Engineer: The target is ribosome-binding factor A from an unclassified Elusimicrobiota bacterium, possibly just one domain of it.

Its sequence is: MYKRSERLKSLFLHEVNLFFQNKQEIKNGGLFTITGVELTDDSKLLKVYFSFFGDVDIEEKKRMLDSYIWDMKQIMKKRLKLKIIPNIIFAHDETPEKANRIEEILKKIDLEKRDENS

Our starting nanobody, numbered sequentially, is: QVQLQESGGGLVQAGGSLRLSCAKSGRISYPQVVGWFRQAPGKEREFVAAIFWVDGSGNYADSVKGRFTILRDKGMNTAYLQMNSLEPEDTAVYYCAAPMYLEGSFFAELFWGQGTQVTVSS

The two are predicted to dock like this:
């Protein structure tokens, strides 16, 4: 049995990725990625994490992303047929080691399994 | 298990061309984007090009614009980097990378290939 918030996160993540598929200007200069989303329990705030791998002005890209928020909300409202669309904020994933962070978590889990003698 | 495997590297004279391939193996239907990066000895890994999988649009680092073209073949689940007018400064290990959402995750992982050496002689 899925919680409503998990289903909403899945829908929002999909819609955010779809919105940016054809936004060439935001993609220029690097590998643009939506690295994750968080949704508050009351479903009123959607935090969208993004990263760029490349030589880019992150502040400029953040401003560009912020300029899309109104259009994103209108599209999501129409496509998902929701009465309430959360406020959207973009947050830069400043970890250049995003993949390394996941690997570090997996390594910690693996070490916990192997550390039977401690 | 998701893996990316580069191929097509080698030695080429300045002015020459190479085509790199990035084949994806494992269970994943669509990466949102596939990118190419390169790393020369003693330098940081730098962005080269990226292609968005659905519409095939590409973007490029300024240093390779007009010389490199990124392509993809959905049927073969493969991305390509066509490198023309190669210069000695293009010498590097080239990596493909793709951010992917694993089943049940709301966060993407960035998957990297093992790399393929490109050497451009003068």

Where does it sit?

Analyst: Across the target's strands around Leu31, Thr35 and Phe53, the helical surface around Leu13 and Asn17, and the Gly30 loop. Every structure and binding outcome here is computed, with no experiment behind it. Each variant is compared with the parent sequence, which changes only after a predicted gain.

Engineer: Take leucine in place of Phe52 in CDR2 and asparagine in place of Phe106 in CDR3. Phe52 rests against target Lys27, and Phe106 against Glu6, Lys9 and Ser10.

Analyst: Predicted binding is weaker, with no reliable placement. Losing either ring's nonpolar surface could be responsible.

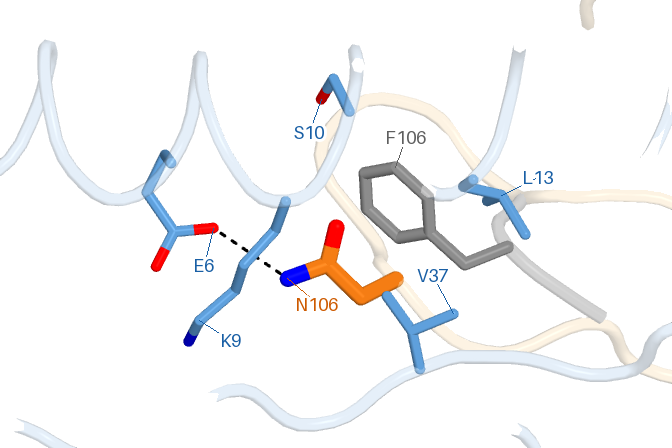
Asparagine in place of Phe106 near Glu6, Lys9 and Ser10, with old side chains gray, new ones orange and target residues blue. Each close-up shows one of several predicted models, with close polar atoms joined by dashes; only those that persist from model to model count as bonds in the text.

Engineer: What about threonine in place of Phe106 and leucine in place of Phe107, which lies against target Gly36 and Tyr49?

Analyst: That is predicted to impair binding. The arrangement is uncertain, but leucine may cover the strand less well than a flat ring.

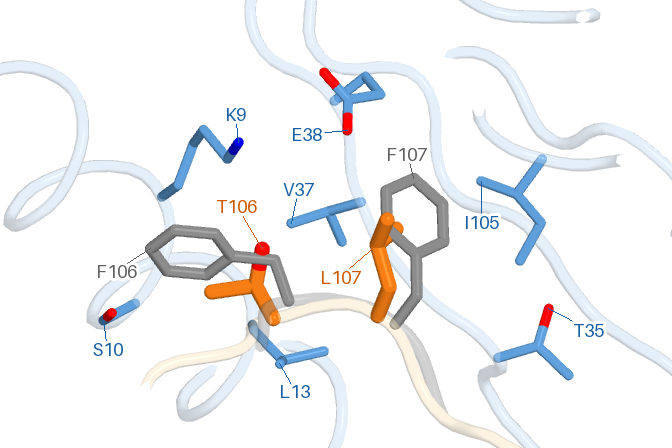
Thr106 and Leu107 near target Lys9, Thr35 and Val37.

Engineer: And serine in place of Gly35, which grazes target Leu31 from CDR1, with leucine in place of Phe52?

Analyst: A large predicted loss, without a dependable structure. Leu52 has now appeared in two losses, though never alone.

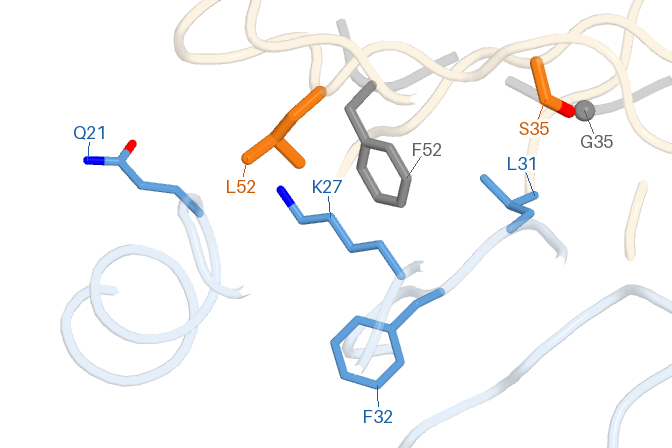
Ser35 and Leu52 near target Lys27 and Leu31.

Engineer: Suppose we put lysine in place of Ser57, which brushes target Gln24 and Lys27, and tryptophan in place of Phe106?

Analyst: Predicted binding is about the same. Trp106 keeps the old contacts and hydrogen-bonds to target Glu6, Phe107 reaches target Val37, and Lys57 only skims Gln24. The extra contacts bring no evident benefit.

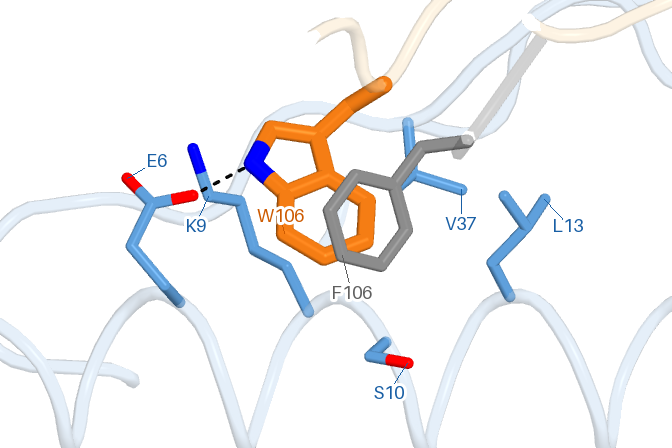
Trp106 near target Glu6, Lys9 and Ser10.

Engineer: Asn59 hydrogen-bonds to the target's Gly30 backbone. How about leucine in place of Asn59 and alanine in place of Phe106?

Analyst: This is predicted to diminish binding sharply. No clear binding mode emerges. Leucine's side chain cannot hydrogen-bond and alanine offers little surface, so both may contribute.

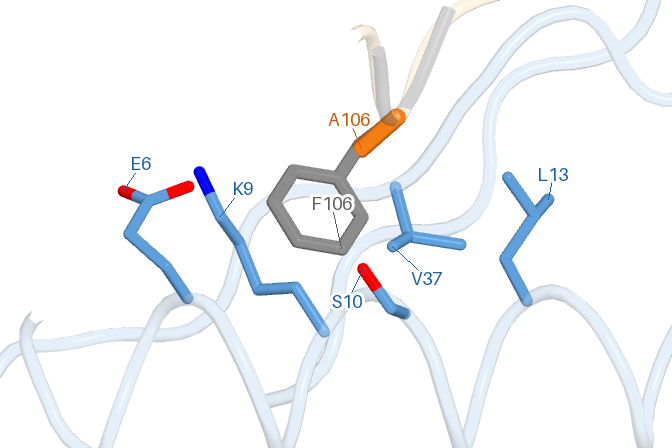
Ala106 near target Glu6, Lys9 and Ser10.

Engineer: Consider glutamine in place of Asn59, with isoleucine in place of Val54, which touches target Gln21.

Analyst: Predicted binding is weaker, and the placement doubtful. Both substitutions are conservative, but the longer amide might overshoot the target backbone.

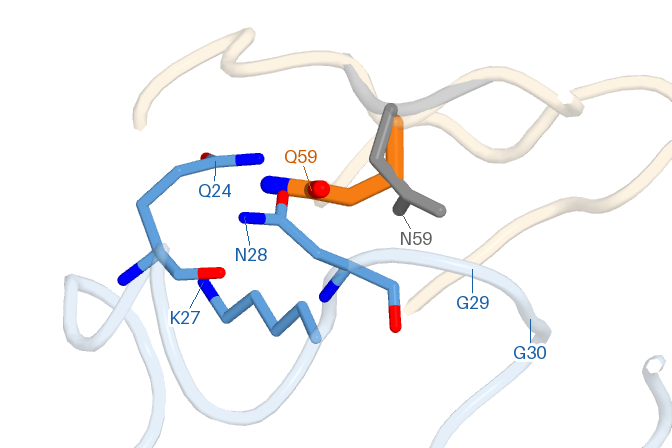
Gln59 near target Lys27 and Gly30, overlaid on the parent's pose.

Engineer: Tyr101 touches target Leu13 and hydrogen-bonds to Asn17 and the Ile34 backbone. What of isoleucine in place of Tyr101 and glutamate in place of Phe106?

Analyst: A predicted loss, with no trustworthy complex. Isoleucine lacks tyrosine's hydroxyl, and glutamate may be repelled by target Glu6.

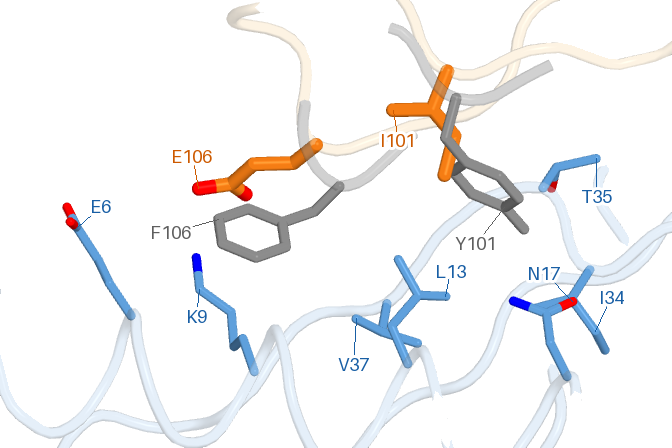
Ile101 and Glu106 near target Glu6, Leu13 and Asn17, overlaid on the parent's pose.

Engineer: Then histidine in place of Tyr101 and leucine in place of Ala108, which nestles against target Thr35 and shares a backbone hydrogen bond with it?

Analyst: The pair is predicted to impair binding. The geometry is unsettled; histidine may be too short, or leucine may crowd the backbone pairing.

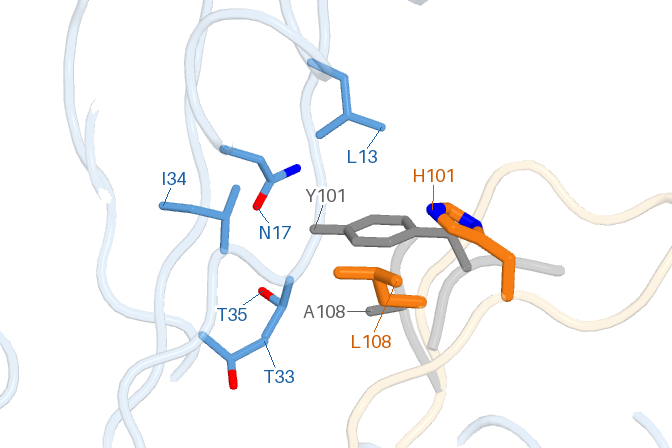
His101 and Leu108 near target Asn17 and Thr35, overlaid on the parent's pose.

Engineer: What about lysine in place of Asp55, which grazes target Gln21 and Asn22, and alanine in place of Ser57?

Analyst: Predicted binding is weaker, with no firm placement. A positive charge near target Lys27 could be unwelcome.

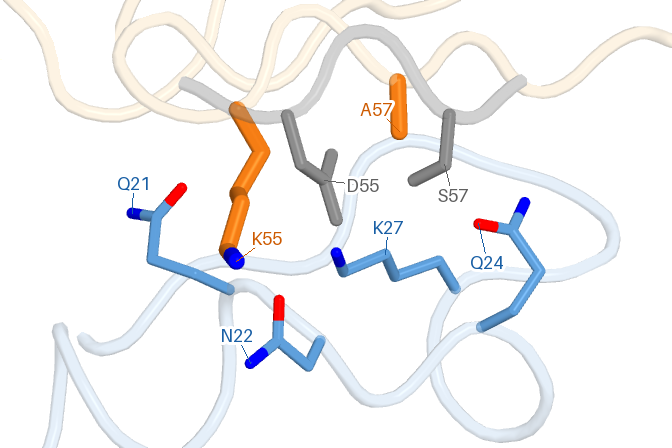
Lys55 and Ala57 near target Gln21, Gln24 and Lys27.

Engineer: Leu110 leans on target Phe53. Suppose glutamate in place of Leu110 accompanies isoleucine in place of Tyr101?

Analyst: Predicted binding is much weaker. No credible arrangement results, perhaps because Tyr101's hydrogen bonds vanish while a charge meets a nonpolar ring.

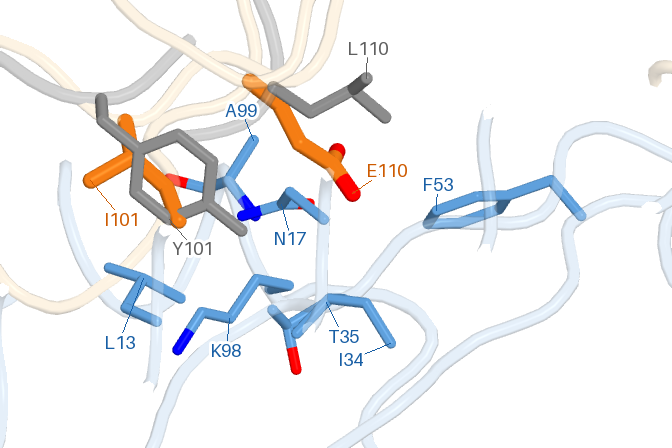
Ile101 and Glu110 near target Asn17 and Phe53, overlaid on the parent's pose.

Engineer: And glutamate in place of Leu110 with glutamate in place of Ala50, which lightly touches target Gly30 and Leu31?

Analyst: That is predicted to diminish binding. The structure is uncertain, but both charges would face nonpolar surface, where shedding water is costly.

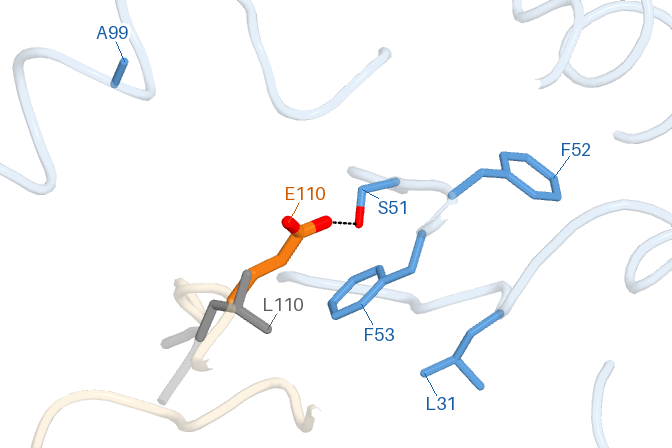
Glu110 near target Leu31 and Phe53.

Engineer: How about asparagine in place of Val33, which contacts target Leu31, and tyrosine in place of Phe52, beside target Lys27?

Analyst: This is predicted to boost binding, and becomes the parent sequence. Asn33 hydrogen-bonds to the target's Phe32 backbone. Tyr52 retains Lys27 and hydrogen-bonds to the Gly30 and Phe32 backbones. Nanobody Asp55 gains a salt bridge with Lys27, and Pro31 meets target Asn17 as Gln32 loses its bond there. Satisfying exposed backbone groups plausibly helps, though neither substitution can claim the credit alone.

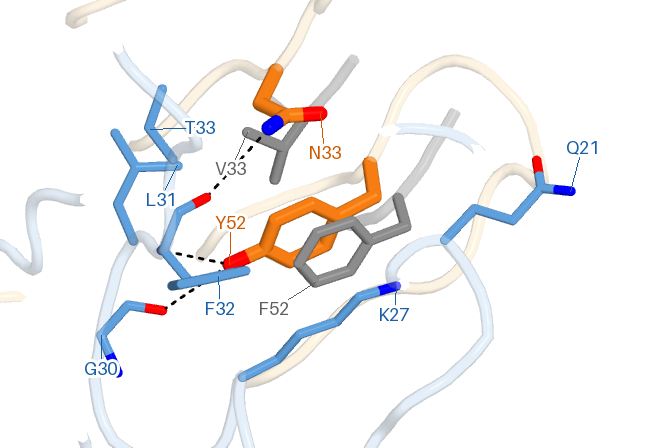
Asn33 and Tyr52 near target Lys27, Gly30 and Phe32.

Engineer: From that parent, take alanine in place of Val34, which skims target Leu31, and isoleucine in place of Phe107, now against target Gly36, Val37, Glu38 and Tyr49.

Analyst: A predicted loss. Ala34 still skims Leu31, but Ile107 only brushes Thr35 and Gly36. Nanobody Pro31 and Ala50 also lose their contacts with Asn17 and Leu31. As with leucine, the missing ring at 107 is a likely cause.

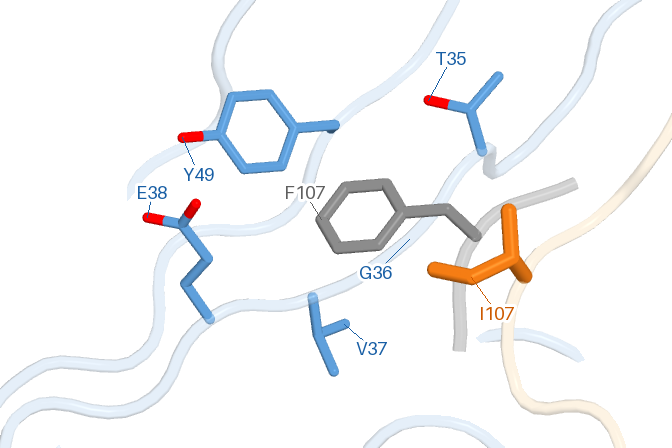
Ile107 near target Thr35, Gly36 and Tyr49.

Engineer: What of glutamine in place of Pro31, against target Asn17, and leucine in place of Gly35, near target Leu31?

Analyst: Predicted binding is essentially unchanged. Gln31 finds no steady partner, while Leu35 meets target Leu31 and Phe53. Nanobody Asn33 and Tyr52 gain contacts, but Phe37, Phe47 and Ser57 lose some, so the effects may cancel.

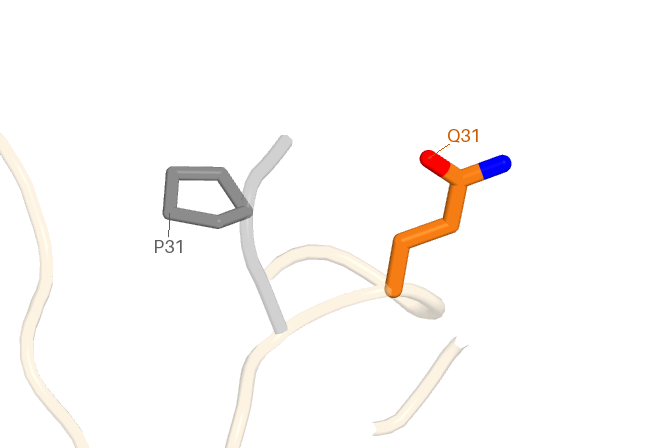
Glutamine in place of Pro31, with the old binder overlaid on the new pose and no target residue close enough to draw.

Engineer: And tyrosine in place of Phe106, by target Lys9, with isoleucine in place of Ala108, against target Thr35?

Analyst: That is predicted to impair binding severely, leaving no convincing placement. Since tryptophan seemed tolerated at 106, I suspect bulk at 108, though it is not isolated.

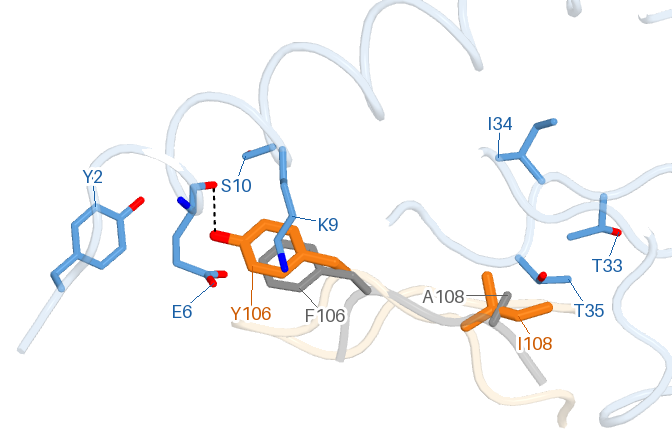
Tyr106 and Ile108 near target Glu6, Lys9 and Thr35.

Engineer: Consider serine in place of Val54, against target Gln21, and histidine in place of Ser57, now hydrogen-bonded to target Gln24 and Lys27.

Analyst: Predicted binding holds about level. Ser54 keeps Gln21, and His57 rests against Gln24 without the hydrogen bonds, suggesting that this edge is fairly forgiving.

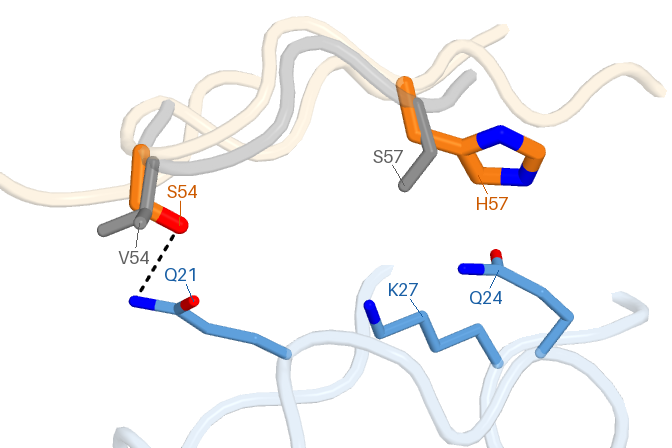
Ser54 and His57 near target Gln21, Gln24 and Lys27.

Engineer: What about proline in place of Gly35, near target Leu31, and glycine in place of Asp55, the salt-bridge partner of target Lys27?

Analyst: A large predicted loss, with the complex poorly defined. Proline may distort the nanobody's strand, and glycine cannot form the salt bridge.

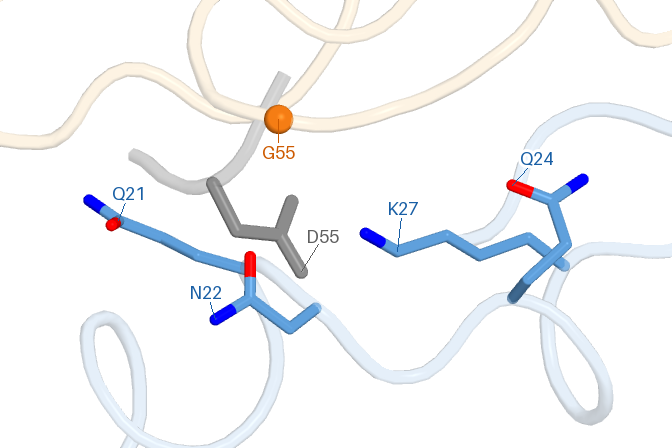
Gly55 near target Gln21 and Lys27.

Engineer: And tryptophan in place of Pro99, which touches target Thr33, with valine in place of Phe106, against target Glu6, Lys9 and Ser10?

Analyst: Predicted binding is much stronger, so both are kept. Trp99 spreads across target Leu31, Thr33, Thr35, Ser51 and Pro96, hydrogen-bonding to Thr33. Val106 contacts Lys9, Ser10, Leu13 and Val37, pairing its backbone with Val37's. Nanobody Gln32 regains its bond to Asn17 and Asn33 adds Leu31 and Thr33, while Pro31 loses Asn17 and Tyr52 its Gly30 bond. Tryptophan probably fills spare room while valine favors strand pairing, but their shares cannot be separated.

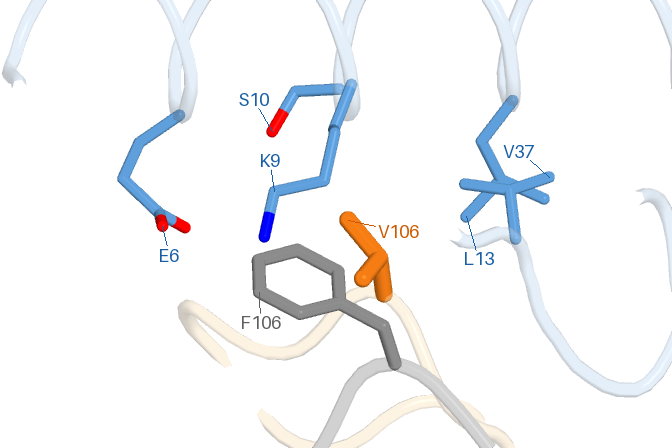
Val106 near target Lys9, Leu13 and Val37.

Engineer: Which design is best overall?

Analyst: That one, carrying Asn33, Tyr52, Trp99 and Val106. Its predicted binding is far stronger than at the start, though the modelled interface is only moderately confident.

Its sequence is: QVQLQESGGGLVQAGGSLRLSCAKSGRISYPQNVGWFRQAPGKEREFVAAIYWVDGSGNYADSVKGRFTILRDKGMNTAYLQMNSLEPEDTAVYYCAAWMYLEGSVFAELFWGQGTQVTVSS

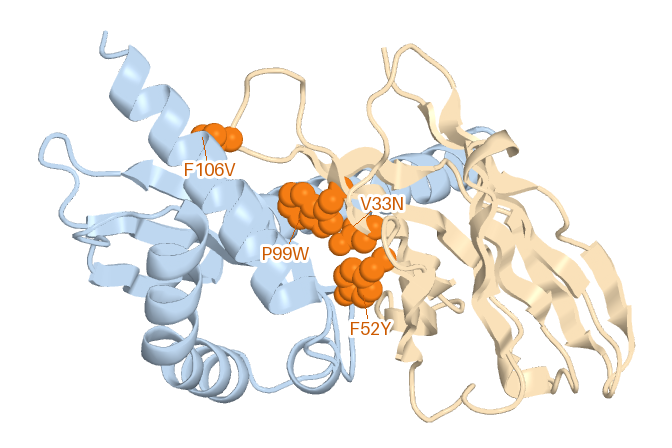
The final complex, target pale blue and nanobody pale orange, with side chains that differ from the start as orange spheres.

Engineer: So what does this target want?

Analyst: The predictions favor nonpolar cover over target Leu31 and Phe53, from nanobody Phe37, Phe47 and Leu110, with a broad tryptophan at 99. They favor CDR3 backbone pairing with target Thr35 and Val37, using valine at 106 alongside Trp99, an aromatic at 107 and a small residue at 108. Asn33, Tyr52, Asn59 and Tyr101 supply hydrogen bonds to the target backbone.

Substitutions always came in pairs, so individual blame is tentative. Still, the predictions argue against glutamate at 50 or 110, bulk at 108, proline at 35, leucine at 52, and replacing Asp55, Asn59 or Tyr101.